Substitutions in a minibinder for bacterial dihydrofolate reductase

Target, bacterial dihydrofolate reductase: MLINMIAAMASNRIVGKDNKLPRHYSADLQHFKKITTGQIVVMGYNTFLSLGKPLPNRRNIILAQVPVEGMEWYESIEAMIKQLTSENIDQIFIIGGASIYRQFIPMADFIYLTEIKKAYEWDTSFPAFEEGFTEVVREVNDEMDFVLYKKK

Starting binder, 63 residues: NRFSGWSPAEKKRLRRRLFQMILRLAMQLPEAPGPAMGGPNSPAARRIRRRMAELARMHKEAQ

The site lay mostly on the target's β-strands, where Leu2, Phe110, Tyr112, Val136, Val137, Phe146 and Leu148 offered nonpolar surface beside the charged Asp90, Glu139 and Lys150. The binder's first helix made most of the starting contacts, and its second contributed His59. All structures and outcomes described here were computed, and none was checked by experiment. Each candidate was compared with the parent sequence, the best design up to that point.

Candidate 1 combined p.Phe19Tyr with p.Ala56Ser and was predicted to weaken binding. In the binder's first helix, Phe19 lay against target His31, Val137, Arg138, Glu139 and Phe146. Tyrosine hydrogen-bonded to His31 but lost Arg138. In the second helix, Ser56 hydrogen-bonded to the backbone of target Val136, which alanine had only grazed, and binder Met52 reached target Phe110. The added bonds brought no net benefit, possibly because polar groups must shed water to form them.

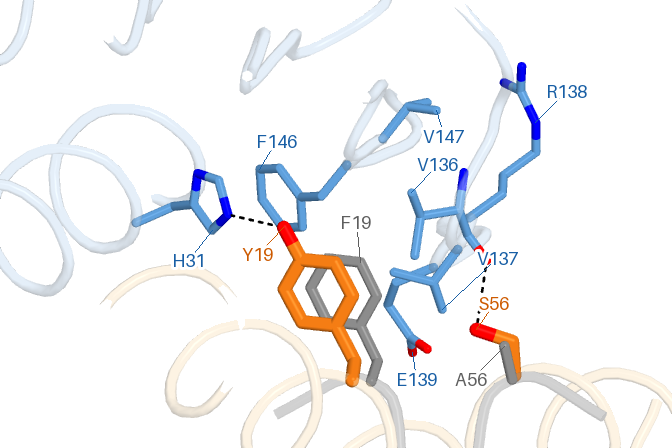
p.Phe19Tyr and p.Ala56Ser near target His31, Val136 and Phe146, with old side chains gray, new ones orange and target residues blue. Throughout, dashed lines are the polar contacts of just the one model drawn; the description keeps to bonds found in a majority of the models.

With p.Ala26Tyr and p.Glu31Tyr, both in the first helix, predicted binding was weaker. Binder Ala26 had just reached target Tyr112 and Leu148, whereas tyrosine covered Phe110, Val136 and Leu148. Binder Tyr31 turned a faint contact with target Asp90 into a closer one and hydrogen-bonded to Gln39. However, binder Leu29 lost target Phe110, suggesting that the added bulk displaced existing packing.

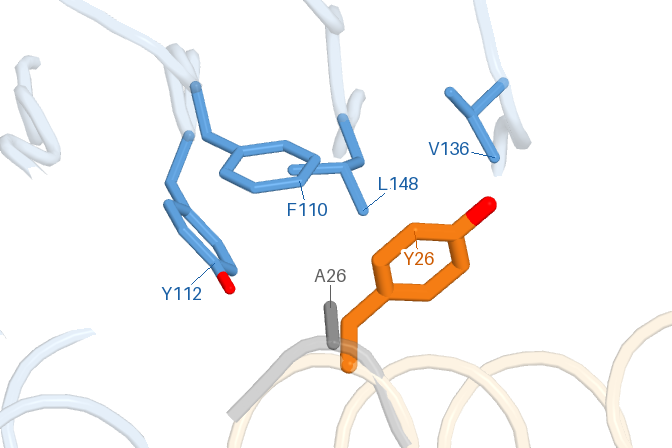
p.Ala26Tyr beside target Phe110, Tyr112, Val136 and Leu148.

Candidate 3 carried p.Arg16Asn, p.Ile22Lys, p.Pro30Gly and p.Ala56Gly, which were predicted to diminish binding greatly. The binder could not be placed reliably. In the parent, Arg16 had formed a salt bridge with target Glu139 and a hydrogen bond with Asn141, Ile22 had covered Val137, and Pro30 had rested against Leu2, Asp90 and Gln91. Losing these contacts could have mattered, as could glycine's tendency to loosen helices, but no single cause was isolated.

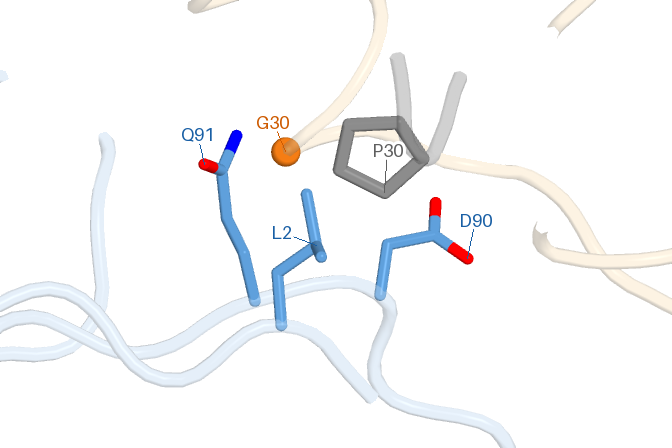
p.Pro30Gly overlaid on the parent's pose, near target Leu2, Asp90 and Gln91.

The pair p.Leu29Val and p.Glu31Gln left predicted binding essentially unchanged. Binder Leu29 had bridged target Leu2 and Phe110, while the shorter valine only skimmed Leu2. Binder Gln31 remained marginal, near target Asp90 and Gln91. Binder Met52 now met Phe110 and may have compensated. The parent was retained.

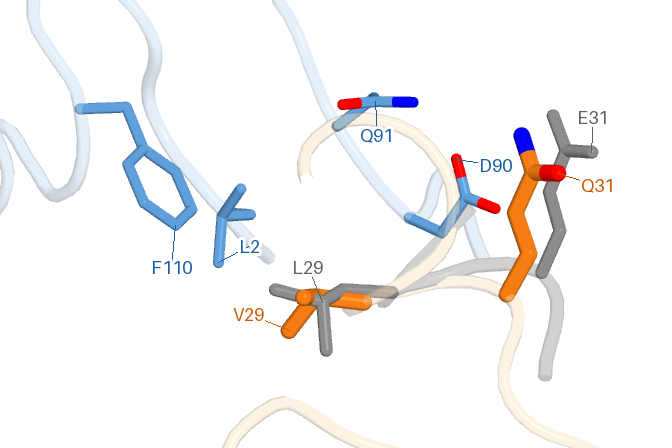
p.Leu29Val and p.Glu31Gln with target Leu2, Asp90, Gln91 and Phe110.

Alone, p.Glu31Arg was computed to be unfavorable. A positive charge might have been expected to suit target Asp90, but arginine, like glutamate, hardly reached it. The contacts did not explain the decline.

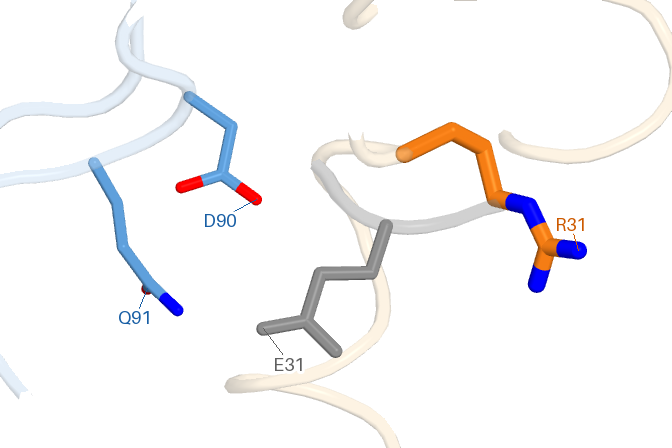
p.Glu31Arg near target Asp90 and Gln91.

Candidate 6, p.Ala56Phe, was predicted to weaken binding severely. No dependable bound arrangement emerged. Binder Ala56 sat just within reach of target Val136, and the gap was probably too narrow for an aromatic ring.

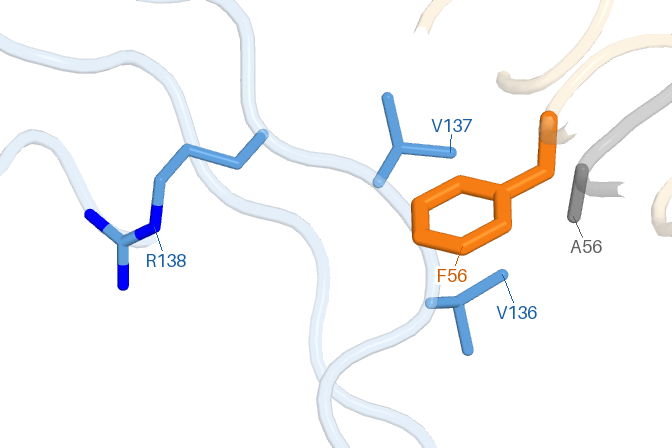
p.Ala56Phe beside target Val136, Val137 and Arg138.

In the second helix, p.Arg49Glu was predicted to strengthen binding. Binder Arg49 had no consistent partner, whereas glutamate formed a salt bridge with target Lys150. Reversing the charge plausibly exchanged mild repulsion for attraction. This candidate became the parent sequence.

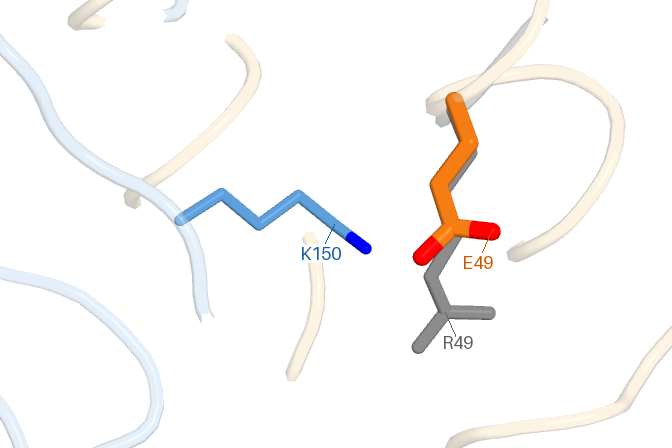
p.Arg49Glu and target Lys150.

When p.Glu31Arg was introduced into this new parent, predicted binding was weaker. This time arginine formed a salt bridge with target Asp90, which glutamate had only approached. An exposed ion pair competes with water and may contribute little, although that would not by itself explain a loss.

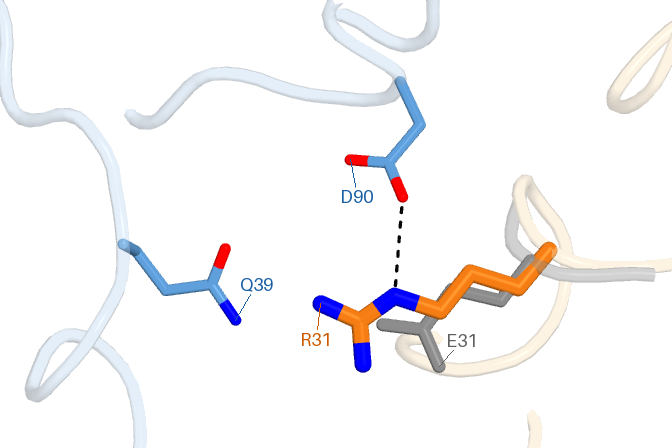
p.Glu31Arg with target Gln39 and Asp90.

Candidate 9 joined p.Ser7Thr to p.Ala56Ser and was computed to be unfavorable. Binder position 7, in a loop, made no lasting target contact with either side chain. Ser56 again replaced alanine's light touch with a hydrogen bond to the backbone of target Val136.

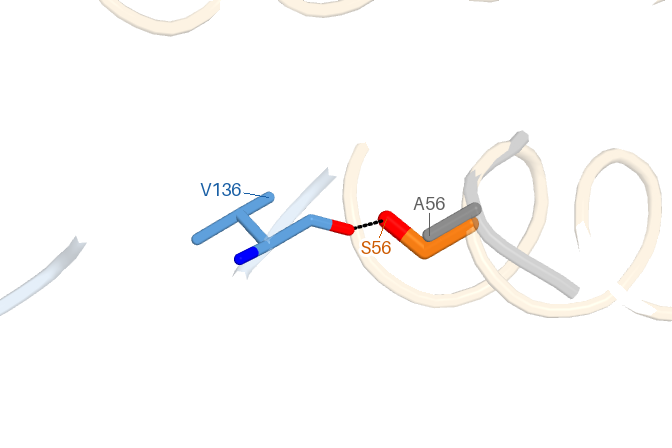
p.Ala56Ser next to target Val136.

By itself, p.Ala56Ser was predicted to diminish binding. The same hydrogen bond to target Val136 appeared, so serine was enough to lower the prediction in this parent. The bond may not have repaid the cost of desolvating the hydroxyl and giving up alanine's preference for helices.

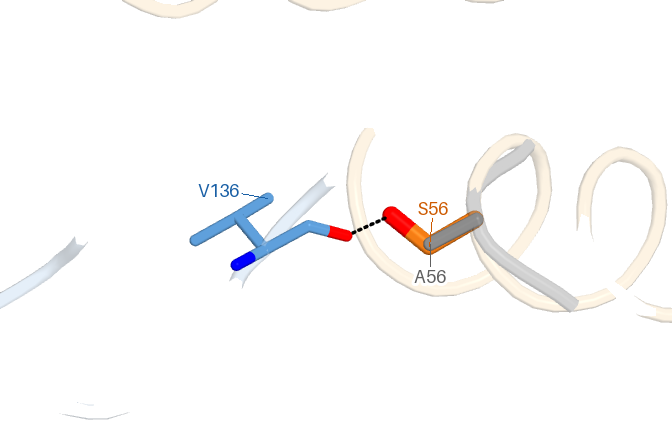
The single substitution p.Ala56Ser and target Val136.

Candidate 11 carried p.Glu10Gln, p.Ile22Val, p.Met27Asp and p.Pro33Arg in the first helix, and its predicted binding was stronger. Binder position 10 stayed clear of the target, and Val22 preserved isoleucine's contact with Val137. Met27 had touched target Ile35 and Phe93 and made a backbone hydrogen bond with Gln91, whereas Asp27 only brushed Gln39 and Gln91. Arg33 reached target Leu2, which proline had not.

The binder also seemed to settle differently. Its Ala56 now pressed against target Val136 and its His59 against Arg138, while Leu23 lost Tyr112 and Glu49 lost the salt bridge to Lys150. No substitution could be credited alone, and all four passed into the parent sequence.

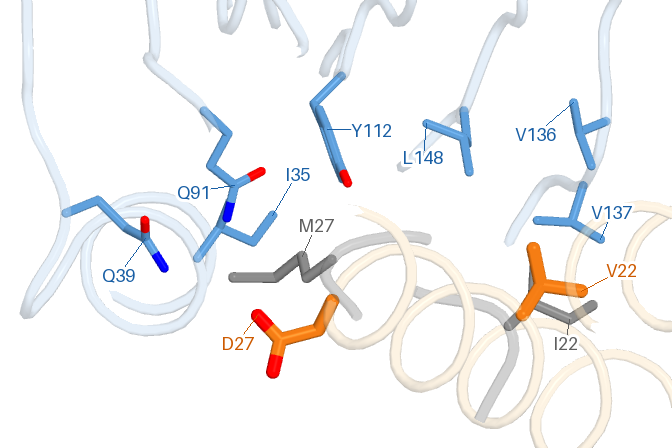
p.Met27Asp and p.Ile22Val with target Ile35, Gln39, Gln91 and Val137.

In this background, p.Glu31Arg and p.Ala56Ser together were predicted to boost binding. Binder Arg31 still only grazed target Asp90. Ser56 kept alanine's newly close contact with target Val136 and added the backbone hydrogen bond. Each substitution had been computed to be unfavorable earlier, so either the new background or the pairing mattered. Closer seating of the second helix may have suited serine, but neither change was tried alone here. Both were carried forward.

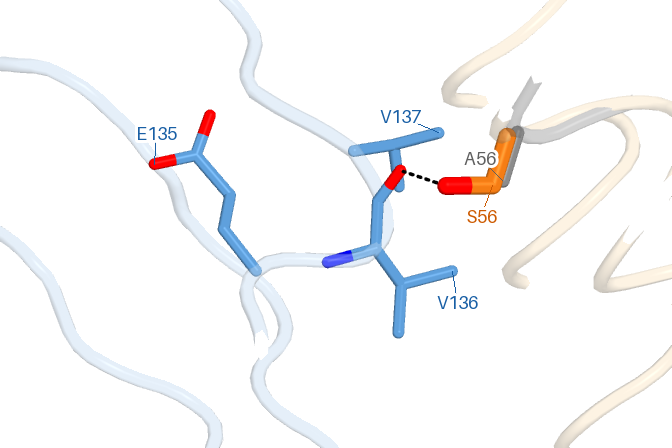
p.Ala56Ser alongside target Glu135, Val136 and Val137.

Predicted binding was much weaker with p.Phe19Arg, p.Glu49Gln, p.Ser56Ala and p.His59Glu. The complex had no reliable structure. These changes removed the binder's Phe19 ring, the charge near target Lys150 and the hydroxyl bonded to Val136. They also replaced His59, which had lain against target Val137 and Arg138 and hydrogen-bonded to the latter's backbone. Putting a charge into Phe19's partly nonpolar site was a plausible cause, though not a demonstrated one.

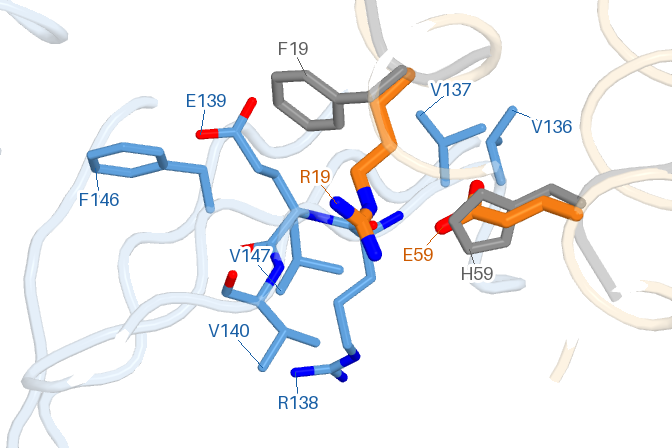
p.Phe19Arg and p.His59Glu overlaid on the parent's pose, near target Val137, Arg138, Glu139 and Phe146.

The single substitution p.Phe19His was computed to be highly unfavorable. Again the binder's placement was uncertain. Histidine is aromatic, but smaller and more polar than phenylalanine, and probably covered target Val137 and Phe146 poorly. This fitted the tyrosine and arginine candidates, which had also added polarity here.

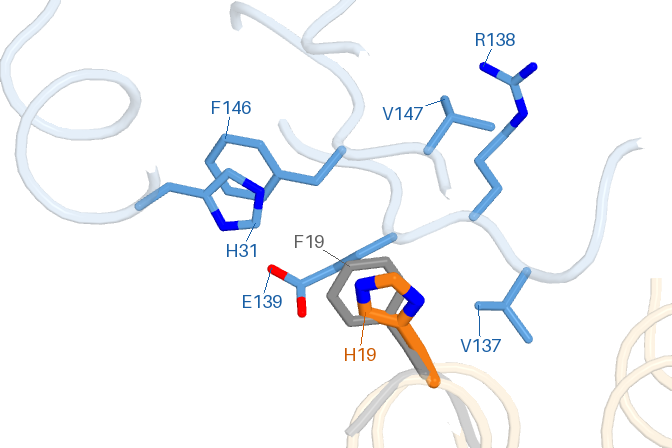
p.Phe19His overlaid on the parent's pose, among target His31, Val137, Glu139 and Phe146.

Candidate 15, p.Ala26Glu, was predicted to weaken binding sharply. Alanine had lightly touched target Tyr112 and Leu148, while glutamate lay against Phe110 and Tyr112 and hydrogen-bonded to the latter. One bond probably could not offset placing a carboxylate in these nonpolar surroundings. Together with the earlier tyrosine, this suggested a space suited to a small side chain.

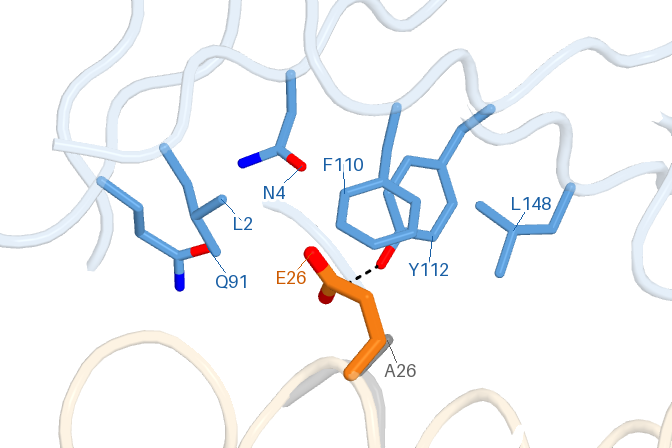
p.Ala26Glu near target Phe110, Tyr112 and Leu148.

With p.Pro30Asp, predicted binding was far weaker. Aspartate kept proline's contacts with target Leu2, Asp90 and Gln91 and hydrogen-bonded to Gln91, but brought its negative charge close to Asp90. Binder Leu29 also lost Leu2. Repulsion and disturbed packing apparently outweighed the gains, which included hydrogen bonds from binder Gln20 and Asp27 to target Lys34 and Gln91, respectively, and a salt bridge from binder Arg33 to target Asp109.

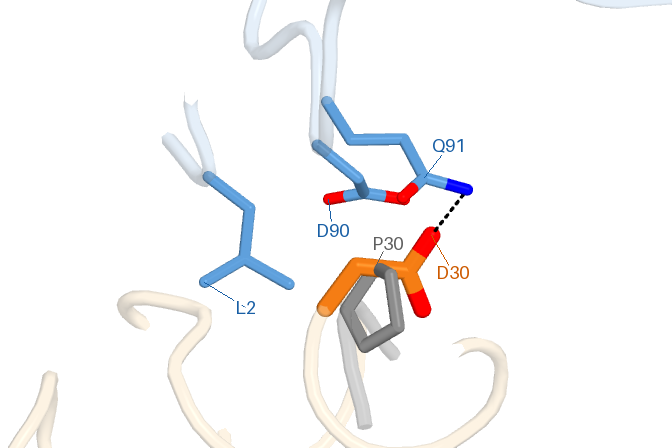
p.Pro30Asp with target Leu2, Asp90 and Gln91.

Candidate 17, p.His59Trp, made no appreciable difference to predicted binding. Like histidine, tryptophan lay against target Val137 and Arg138 and hydrogen-bonded to the Arg138 backbone. The larger ring was accommodated but found no new partner, and histidine was retained.

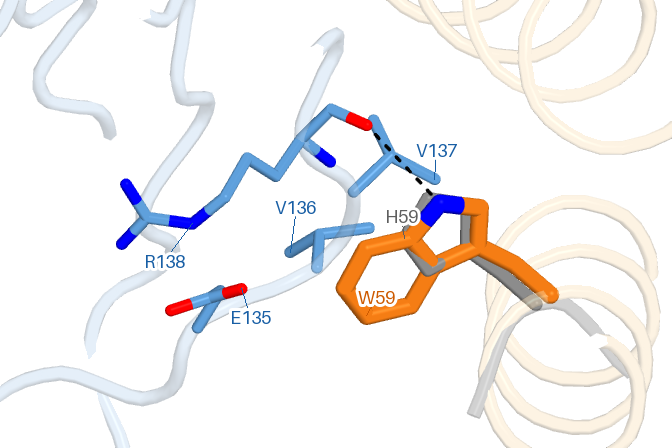
p.His59Trp beside target Val136, Val137 and Arg138.

The best design was candidate 12, which carried p.Glu10Gln, p.Ile22Val, p.Met27Asp, p.Glu31Arg, p.Pro33Arg, p.Arg49Glu and p.Ala56Ser. Its interface was modelled with confidence, and its predicted binding was far stronger than that of the starting binder.

Final binder: NRFSGWSPAQKKRLRRRLFQMVLRLADQLPRARGPAMGGPNSPAARRIERRMAELSRMHKEAQ

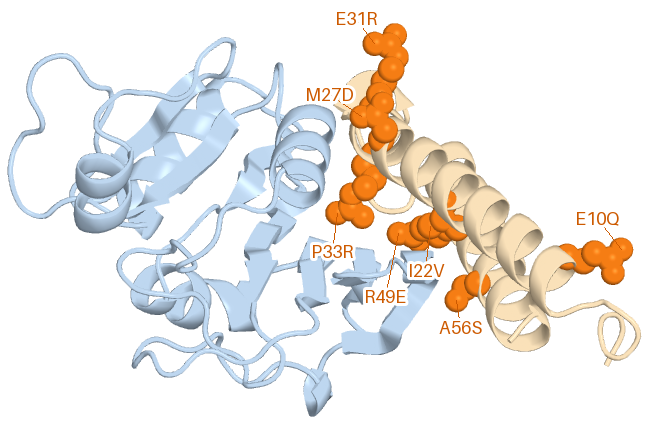
The whole final complex, with the target pale blue, the binder pale orange and side chains that differ from the start as orange spheres.

The predictions favored a binder that covered two patches of the target. At the first, binder Phe19 supplied a nonpolar ring against Val137 and Phe146, with aliphatic Val22 also on Val137 and positive Arg16 paired with Glu139. Histidine or tryptophan at binder position 59 bonded to the target's backbone nearby. At the second patch, binder Leu29, Pro30, Arg33 and Met52 covered target Leu2 and Phe110 between them.

Binder position 26 was best left as alanine, and position 56 needed a small side chain, with serine favored only alongside Arg31 in the later background. Glutamate was favored over arginine at position 49, near target Lys150, although its salt bridge did not persist. The predictions argued against polarity at binder position 19, bulk or charge at 26, a large ring at 56 and an acid at 30, beside target Asp90. Extra hydrogen bonds and salt bridges were not enough on their own to improve predicted binding.